The target is a Rieske domain-containing protein.

Target sequence: MSQFVKAATTEQVQPGKCVGVKIEGVFIGIYNVKGEYYAMNNICPHLGGVLSYGFLDDSCITCPLHMWEFDVTTGKCVWPGEESLPTYPVKVEGDDILVNVDAPNVPSP

Starting binder sequence: SKMARELLALIEDDDYELSDEYFEELVIYWLPFNNPEEPSDVLLDYAKRIMDVFRSMSEEEKKERIKAVRKKMKKHVLRDLEAEAANQ

Here is the predicted structure of the unmutated complex.
């Protein structure tokens, strides 16, 4: 049931970079924070902005529409709201970054 | 990269008026710089969404948004250029 699916390559997601991908109908942002890969839902809960089009600083992604900030390691909104986004398991096999979109981790309020 | 240097030049252009047109140009350069594998029509369509939000802001809010965005873009661009230099 729960499967890791190739989402991107490590070449595509260099340190400090991120990409958006669609996996099994889910929009996912994949983030490289100092060599560690994280996956989080890519749609800002405020008004549907694409988070991976924004600005990644360390583990904080800022949505380019209204500048809402999220911690990609936890999925929590840092500022200004209180909403959270699901994160997903990630692993690397060779040069492939794999994500399991069927096992979301949704932080409690 | 060439794209990183072009965006930096736009960010650091002291003669550029802080206007809707300037902000739109920043966005148009930023999106493909940050998302090189996305189709250009998708990014241009998204730029329109960003500009719709920006144009709805007060003049004070627009000035603060431009300052914040320039700072974030510059930090990212400089890190990119520094990483390129370290790999040579």
């Amino acid at each position: 049931m729960s499967q890791f699916v190739k989402a991107a390559t490590t070449e595509q997601v260099q340190p400090g970079k991120c990409v958006g991908v669609k996996i099994e109908g889910v929009f996912i942002g994949i983030y490289n924070v100092k060599g560690e890969y994280y996956a989080m839902n890519n749609i800002c809960p405020h008004l549907g902005g694409v988070l991976s089009y924004g600005f990644l600083d360390d583990s904080c992604i800022t949505c380019p529409l209204h500048m809402w900030e999220f911690d990609v390691t936890t999925g929590k909104c840092v500022w200004p709201g209180e909403e959270s986004l699901p994160t997903y398991p990630v692993k690397v096999e060779g040069d492939d970054i794999l994500v399991n979109v069927d096992a979301p981790n949704v932080p409690s309020p | 990269s060439k794209m990183a240097r072009e965006l930096l030049a736009l960010i650091e252009d002291d003669d550029y008026e802080l206007s809707d047109e300037y902000f739109e140009e920043l966005v148009i350069y930023w999106l493909p710089f940050n998302n090189p594998e996305e189709p250009s029509d998708v990014l241009l369509d998204y730029a329109k969404r960003i500009m719709d939000v920006f144009r709805s802001m007060s003049e004070e809010e627009k000035k603060e948004r431009i300052k914040a965005v320039r700072k974030k873009m510059k930090k990212h661009v400089l890190r990119d250029l520094e990483a390129e230099a370290a790999n040579q």

All structures and mutation effects described here are computed predictions rather than measurements.

The first trial introduces H76P in binder helix 4, where the histidine grazes target G16 and L56. With the starting design as the baseline, the mutation sharply lowers predicted affinity. Proline keeps only a faint contact with target L56, while binder W30 and N34 each lose a hydrogen bond and K72 leaves target M67. Proline probably distorts the helix, which would explain losses so far from the mutation.

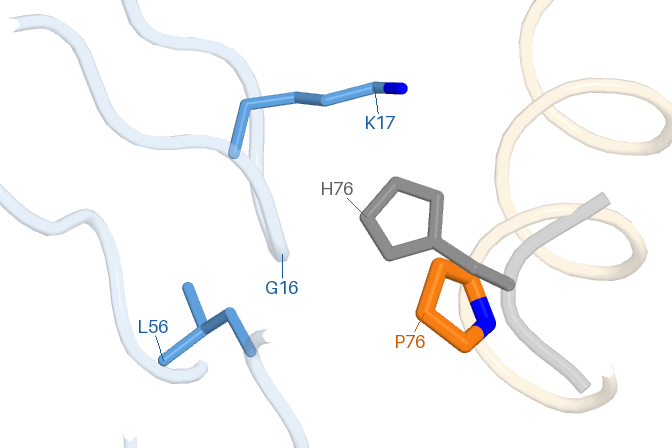
H76P near target G16, K17 and L56, with the old side chain in gray, the new one in orange and target residues in blue. In every panel, a dashed line is a polar contact in that particular model; the text counts only contacts that most of the models share.

Trial 2 combines F33L+L43Q+K75Q+H76Q. F33, in helix 2, has no steady target contact, and L43, in helix 3, rests against target Y53. In helix 4, K75 brushes target D57 and H76 brushes G16 and L56. Once these mutations are introduced, the modelled interaction weakens. Q43 no longer reaches target Y53, and binder E37 and R49 each lose a hydrogen bond, although R79 gains a salt bridge to target D57. The lost leucine packing is a plausible cause, but it is not isolated.

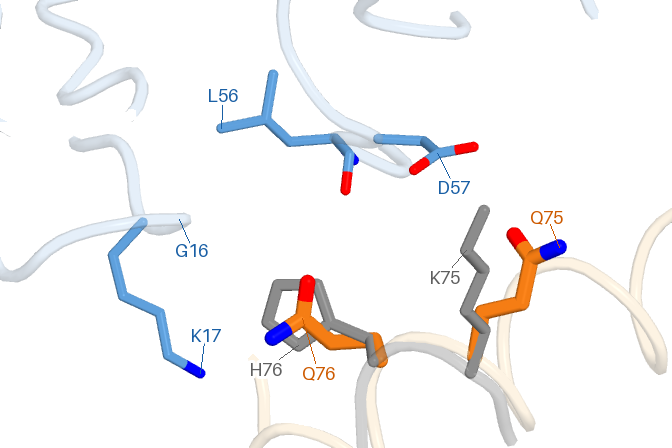
H76Q and K75Q beside target G16, K17, L56 and D57.

Trial 3 tests K72M in helix 4, where the lysine lies against target F55, T62 and M67. In this variant, the predicted interaction is essentially preserved, and the starting design remains the current lead. Methionine keeps the contacts with target F55 and M67, suggesting that a nonpolar chain can do much of the lysine's work.

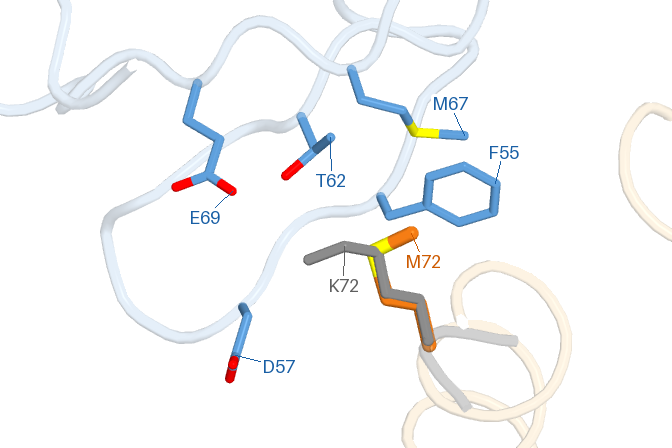
K72M with target F55, D57, T62, M67 and E69.

Trial 4 makes Y46F in helix 3. The tyrosine sits among target G49, V50, Y53, P64 and L65 and hydrogen-bonds to the backbone of V50. Predicted affinity rises with this mutation, and the variant becomes the current lead. Phenylalanine keeps the same neighbors without the hydrogen bond, while binder I50 loses touch with target P64. In this largely nonpolar site, the hydroxyl may cost more to strip of water than its bond returns.

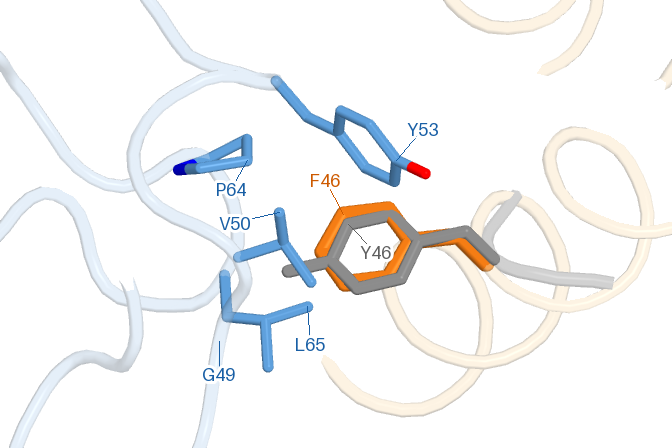
Y46F among target G49, V50, Y53, P64 and L65.

Trial 5 applies I50V to a helix 3 residue that contacts target L65. Relative to the current lead, the mutation leaves predicted affinity about level and is not retained. Valine still reaches target L65, so the extra carbon of isoleucine appears dispensable.

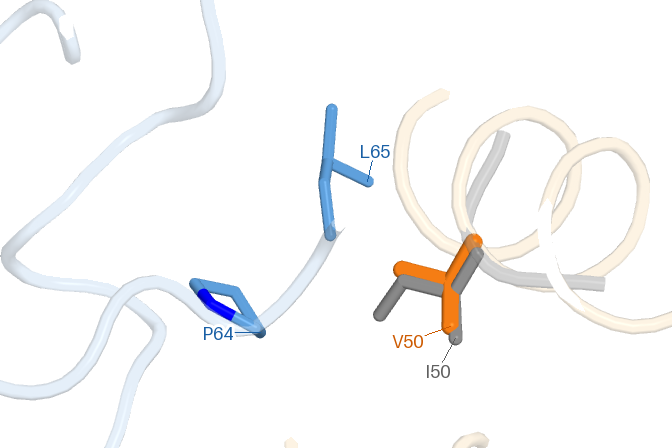
I50V next to target P64 and L65.

Trial 6 combines R49Q+V53Y+R65F+M73Y. In helix 3, R49 hydrogen-bonds to the backbone of target L47 and G48 and leans on L65, while V53 touches target H66. In helix 4, R65 bonds to the backbone of target L65 and contacts M67, and M73 meets target F55. With these mutations in place, the modelled interaction weakens greatly. The three new aromatic residues keep their predecessors' packing partners, but the backbone bonds of both arginines disappear, and binder L31 leaves target Y53. Losing the arginines' hydrogen-bond donors may matter, though the added bulk could also shift the binder.

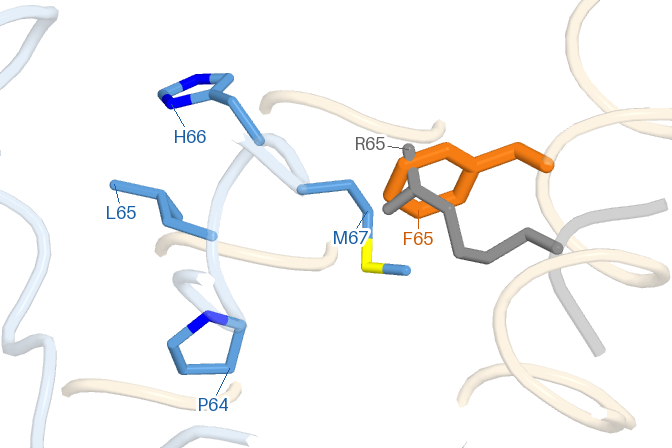
R65F beside target P64, L65, H66 and M67.

Trial 7 introduces K72H at the helix 4 lysine that spans target F55, T62 and M67. The predicted interaction is about the same in this variant, and the current lead stands. Histidine contacts only target F55. Together with K72M, this suggests that the lysine's other contacts contribute little.

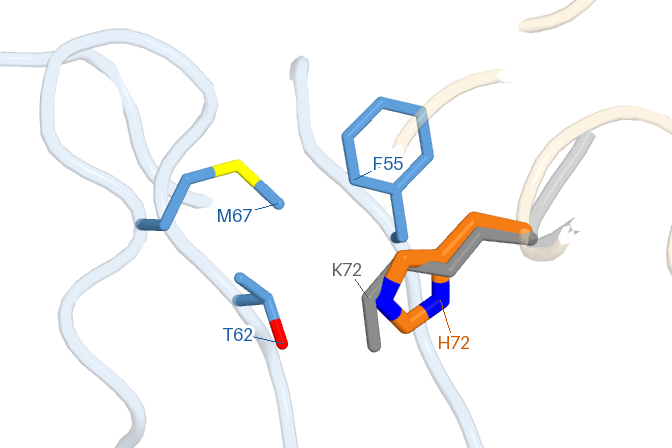
K72H with target F55, T62 and M67.

Trial 8 combines N35T+F46N+R49E+D80N. N35, in the loop after helix 2, touches target Y53, F46 fills its nonpolar site, R49 binds the backbone of target L47 and G48, and D80 in helix 4 forms a salt bridge with target K17. Predicted affinity falls steeply. T35 and N46 contact only target Y53, and E49 and N80 have no steady partner. Asparagine is probably too small and polar to replace the ring, and glutamate cannot donate hydrogen bonds to backbone carbonyls, but their separate costs are unknown.

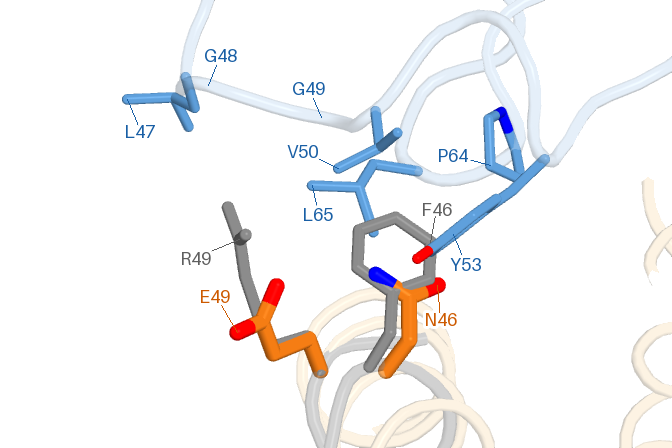
F46N and R49E near target L47, G48, G49, V50, Y53, P64 and L65.

Trial 9 tests E37D+L43H+I50V+R79N. The loop residue E37 hydrogen-bonds to target Q12, L43 and I50 contact target Y53 and L65 respectively, and R79 in helix 4 grazes target G16. Against the current lead, this set lowers predicted affinity. D37 scarcely reaches target Q12, H43 and N79 have no steady contact, and binder E38 loses its bond to target Y53. Since I50V alone is neutral, the loss more likely comes from the other mutations, perhaps through reduced contact with target Q12 and Y53.

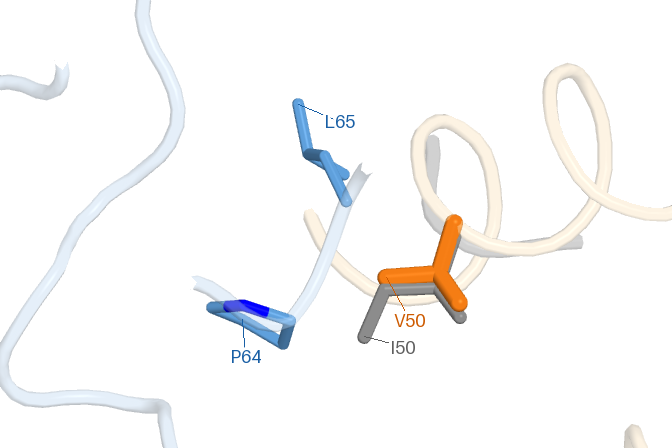
I50V beside target P64 and L65.

Trial 10 combines N35Y+F46I+R65L+D80F. N35 touches target Y53, F46 occupies the site between target V50, Y53 and P64, R65 bonds to the target backbone at L65, and D80 pairs with target K17. Once the set is introduced, the modelled interaction weakens drastically. The binder has no reliable predicted placement, so contacts cannot explain the result or single out a mutation.

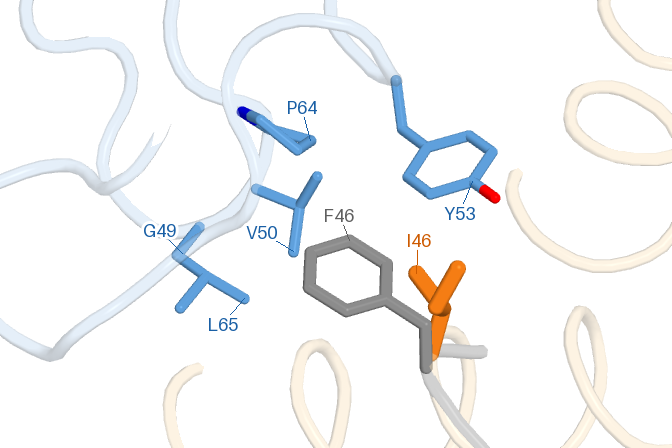
F46I with target G49, V50, Y53, P64 and L65.

Trial 11 makes N35Q at the loop position that rests on target Y53. In this variant, the predicted interaction is roughly unchanged, and the mutation is not adopted. The longer glutamine keeps that contact and adds hydrogen bonds to the backbone of target C18 and S52, while binder N34 gains one to the backbone of target Y53. These bonds may do little more than replace bonds to water.

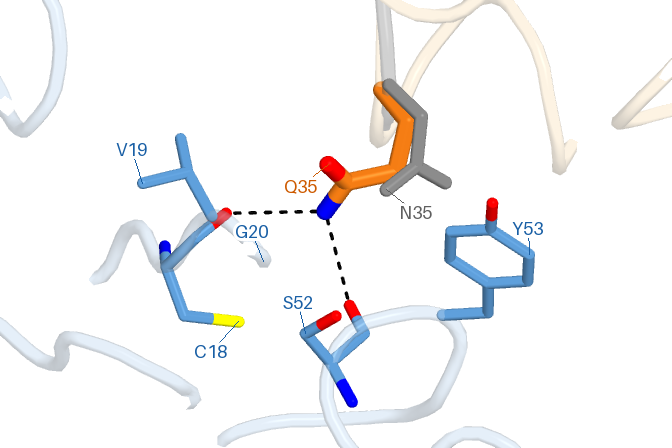
N35Q near target C18, V19, G20, S52 and Y53.

Trial 12 introduces E38Y in the same loop, where the glutamate both lies against and hydrogen-bonds to target Y53. The modified binder's predicted affinity falls. Tyrosine still touches target Y53 but bonds to the backbone of G20 instead. The original hydrogen bond is probably the more useful one, or the ring may fit the loop less well.

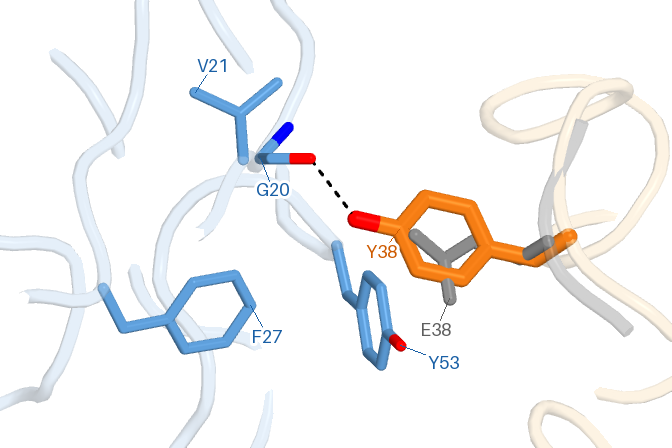
E38Y with target G20, V21, F27 and Y53.

Trial 13 tests E37Q at the loop residue that contacts and hydrogen-bonds to target Q12. The mutation keeps predicted affinity near baseline, and the current lead is unchanged. Glutamine preserves both interactions, which suggests that length and hydrogen bonding matter more here than charge.

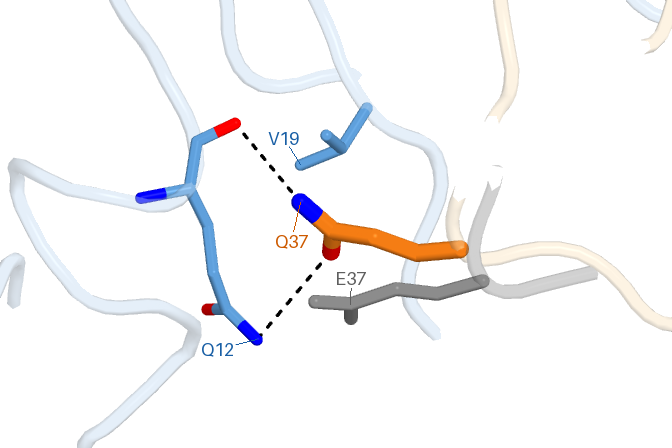
E37Q beside target Q12 and V19.

Trial 14 combines N35D+E37D+E38N+K72L. In the loop, N35 and E38 contact target Y53 and E37 binds target Q12, while K72 lies across target F55, T62 and M67. With these mutations, the modelled interaction weakens markedly. D35 has no steady contact, D37 only skims target Q12, and L72 touches only F55, although N38 keeps the bond to target Y53. Binder H76 also loses its hold on target L56. Because position 72 tolerates other residues, the altered loop is the likelier cause, though leucine is not tested alone.

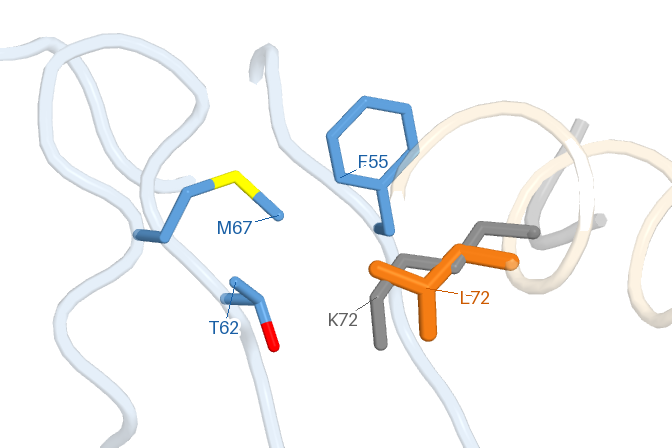
K72L with target F55, T62 and M67.

Trial 15 applies V69A in helix 4, where the valine sits against target F55 and M67. The predicted interaction is weaker in this variant. Alanine makes no steady target contact and probably leaves a gap over these two hydrophobic side chains.

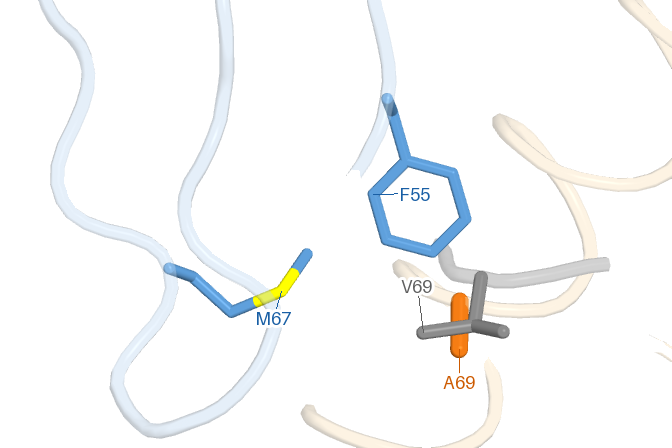
V69A next to target F55 and M67.

Trial 16 makes L31S in helix 2, where the leucine rests on target Y53. Predicted affinity drops with this change. Serine loses that contact, binder V69 leaves target F55, and N34 trades its backbone bond at target S52 for one at Y53. A small polar residue apparently cannot replace the nonpolar cover that leucine gives the ring.

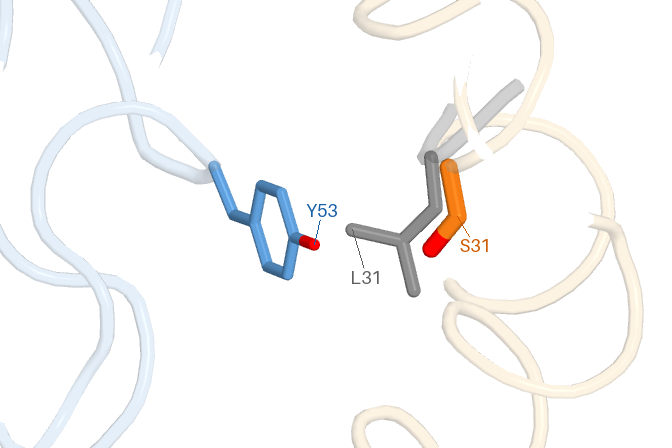
L31S beside target Y53.

Trial 17 introduces V69L at the helix 4 contact with target F55 and M67. With the current lead as the baseline, the mutation greatly lowers predicted affinity. Leucine touches target F55 but not M67, and binder F46 loses contact with target L65. Taken with V69A, this suggests a site closely fitted to valine, where a larger side chain displaces neighboring contacts.

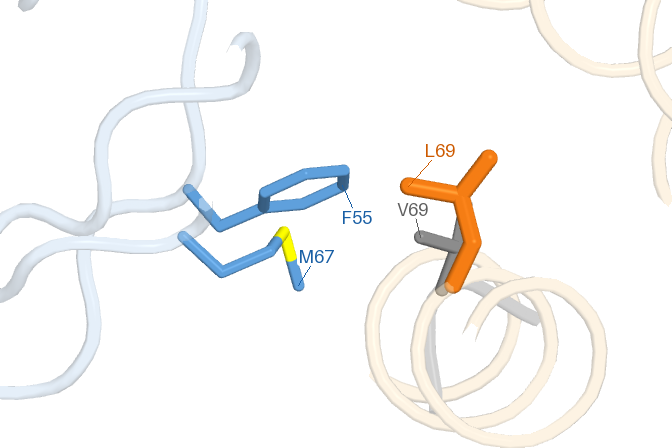
V69L with target F55 and M67.

Trial 18 combines E25R+Y29Q+N35Q+H76R. E25 and Y29, in helix 2, have no steady target contact, and N35 touches target Y53. In the current lead, H76 lies against target L56 and bonds to its backbone. Once these mutations are introduced, the modelled interaction strengthens, and the variant becomes the current lead. Q35 again bonds to the backbone of target C18 and S52, while R25 and Q29 stay off the target. R76 lies against target K17 despite their like charges, binder K72 gains a salt bridge to target E69, and binder I50 regains target P64. N35Q alone is neutral, so the gain presumably needs at least one other mutation, but the contacts do not show which.

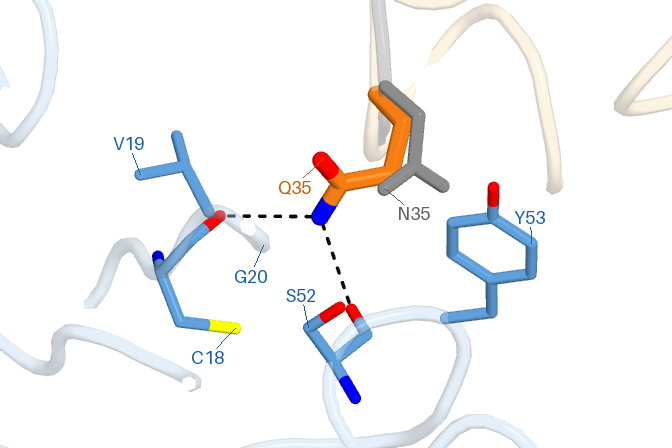
N35Q with target C18, V19, G20, S52 and Y53.

The best design overall carries E25R+Y29Q+N35Q+Y46F+H76R. Its interface is modelled with confidence, and its predicted binding is far stronger than that of the starting design.

Final binder sequence: SKMARELLALIEDDDYELSDEYFERLVIQWLPFNQPEEPSDVLLDFAKRIMDVFRSMSEEEKKERIKAVRKKMKKRVLRDLEAEAANQ

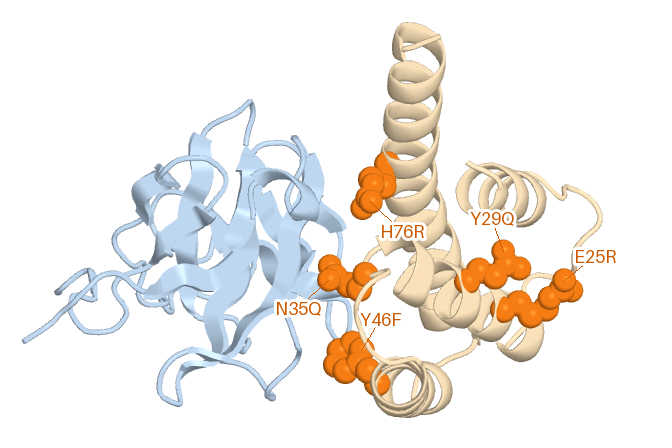
The final complex, with the target in pale blue, the binder in pale orange and side chains that differ from the start as orange spheres.

The predictions favor a binder that surrounds target Y53 and covers the nearby hydrophobic surface. At binder position 46, phenylalanine is preferred to tyrosine in the site formed by target G49, V50, Y53, P64 and L65. Target Y53 also favors leucine at binder position 31, glutamate at 38 and probably leucine at 43. Target F55 and M67 favor valine at binder position 69 over both a smaller and a larger residue.

Around this core, the favored designs keep hydrogen bonds to the target backbone from binder W30, N34, R49 and R65, and a salt bridge from D80 to target K17, although none of these residues is tested alone. Binder position 37 accepts glutamate or glutamine, 35 asparagine or glutamine, 50 isoleucine or valine, and 72 lysine, methionine or histidine. The predictions argue against proline at position 76, serine at 31, tyrosine at 38 and resizing residue 69. Less directly, they disfavor shortening the loop side chains at 37 and 38 or replacing the arginines that bind the target backbone.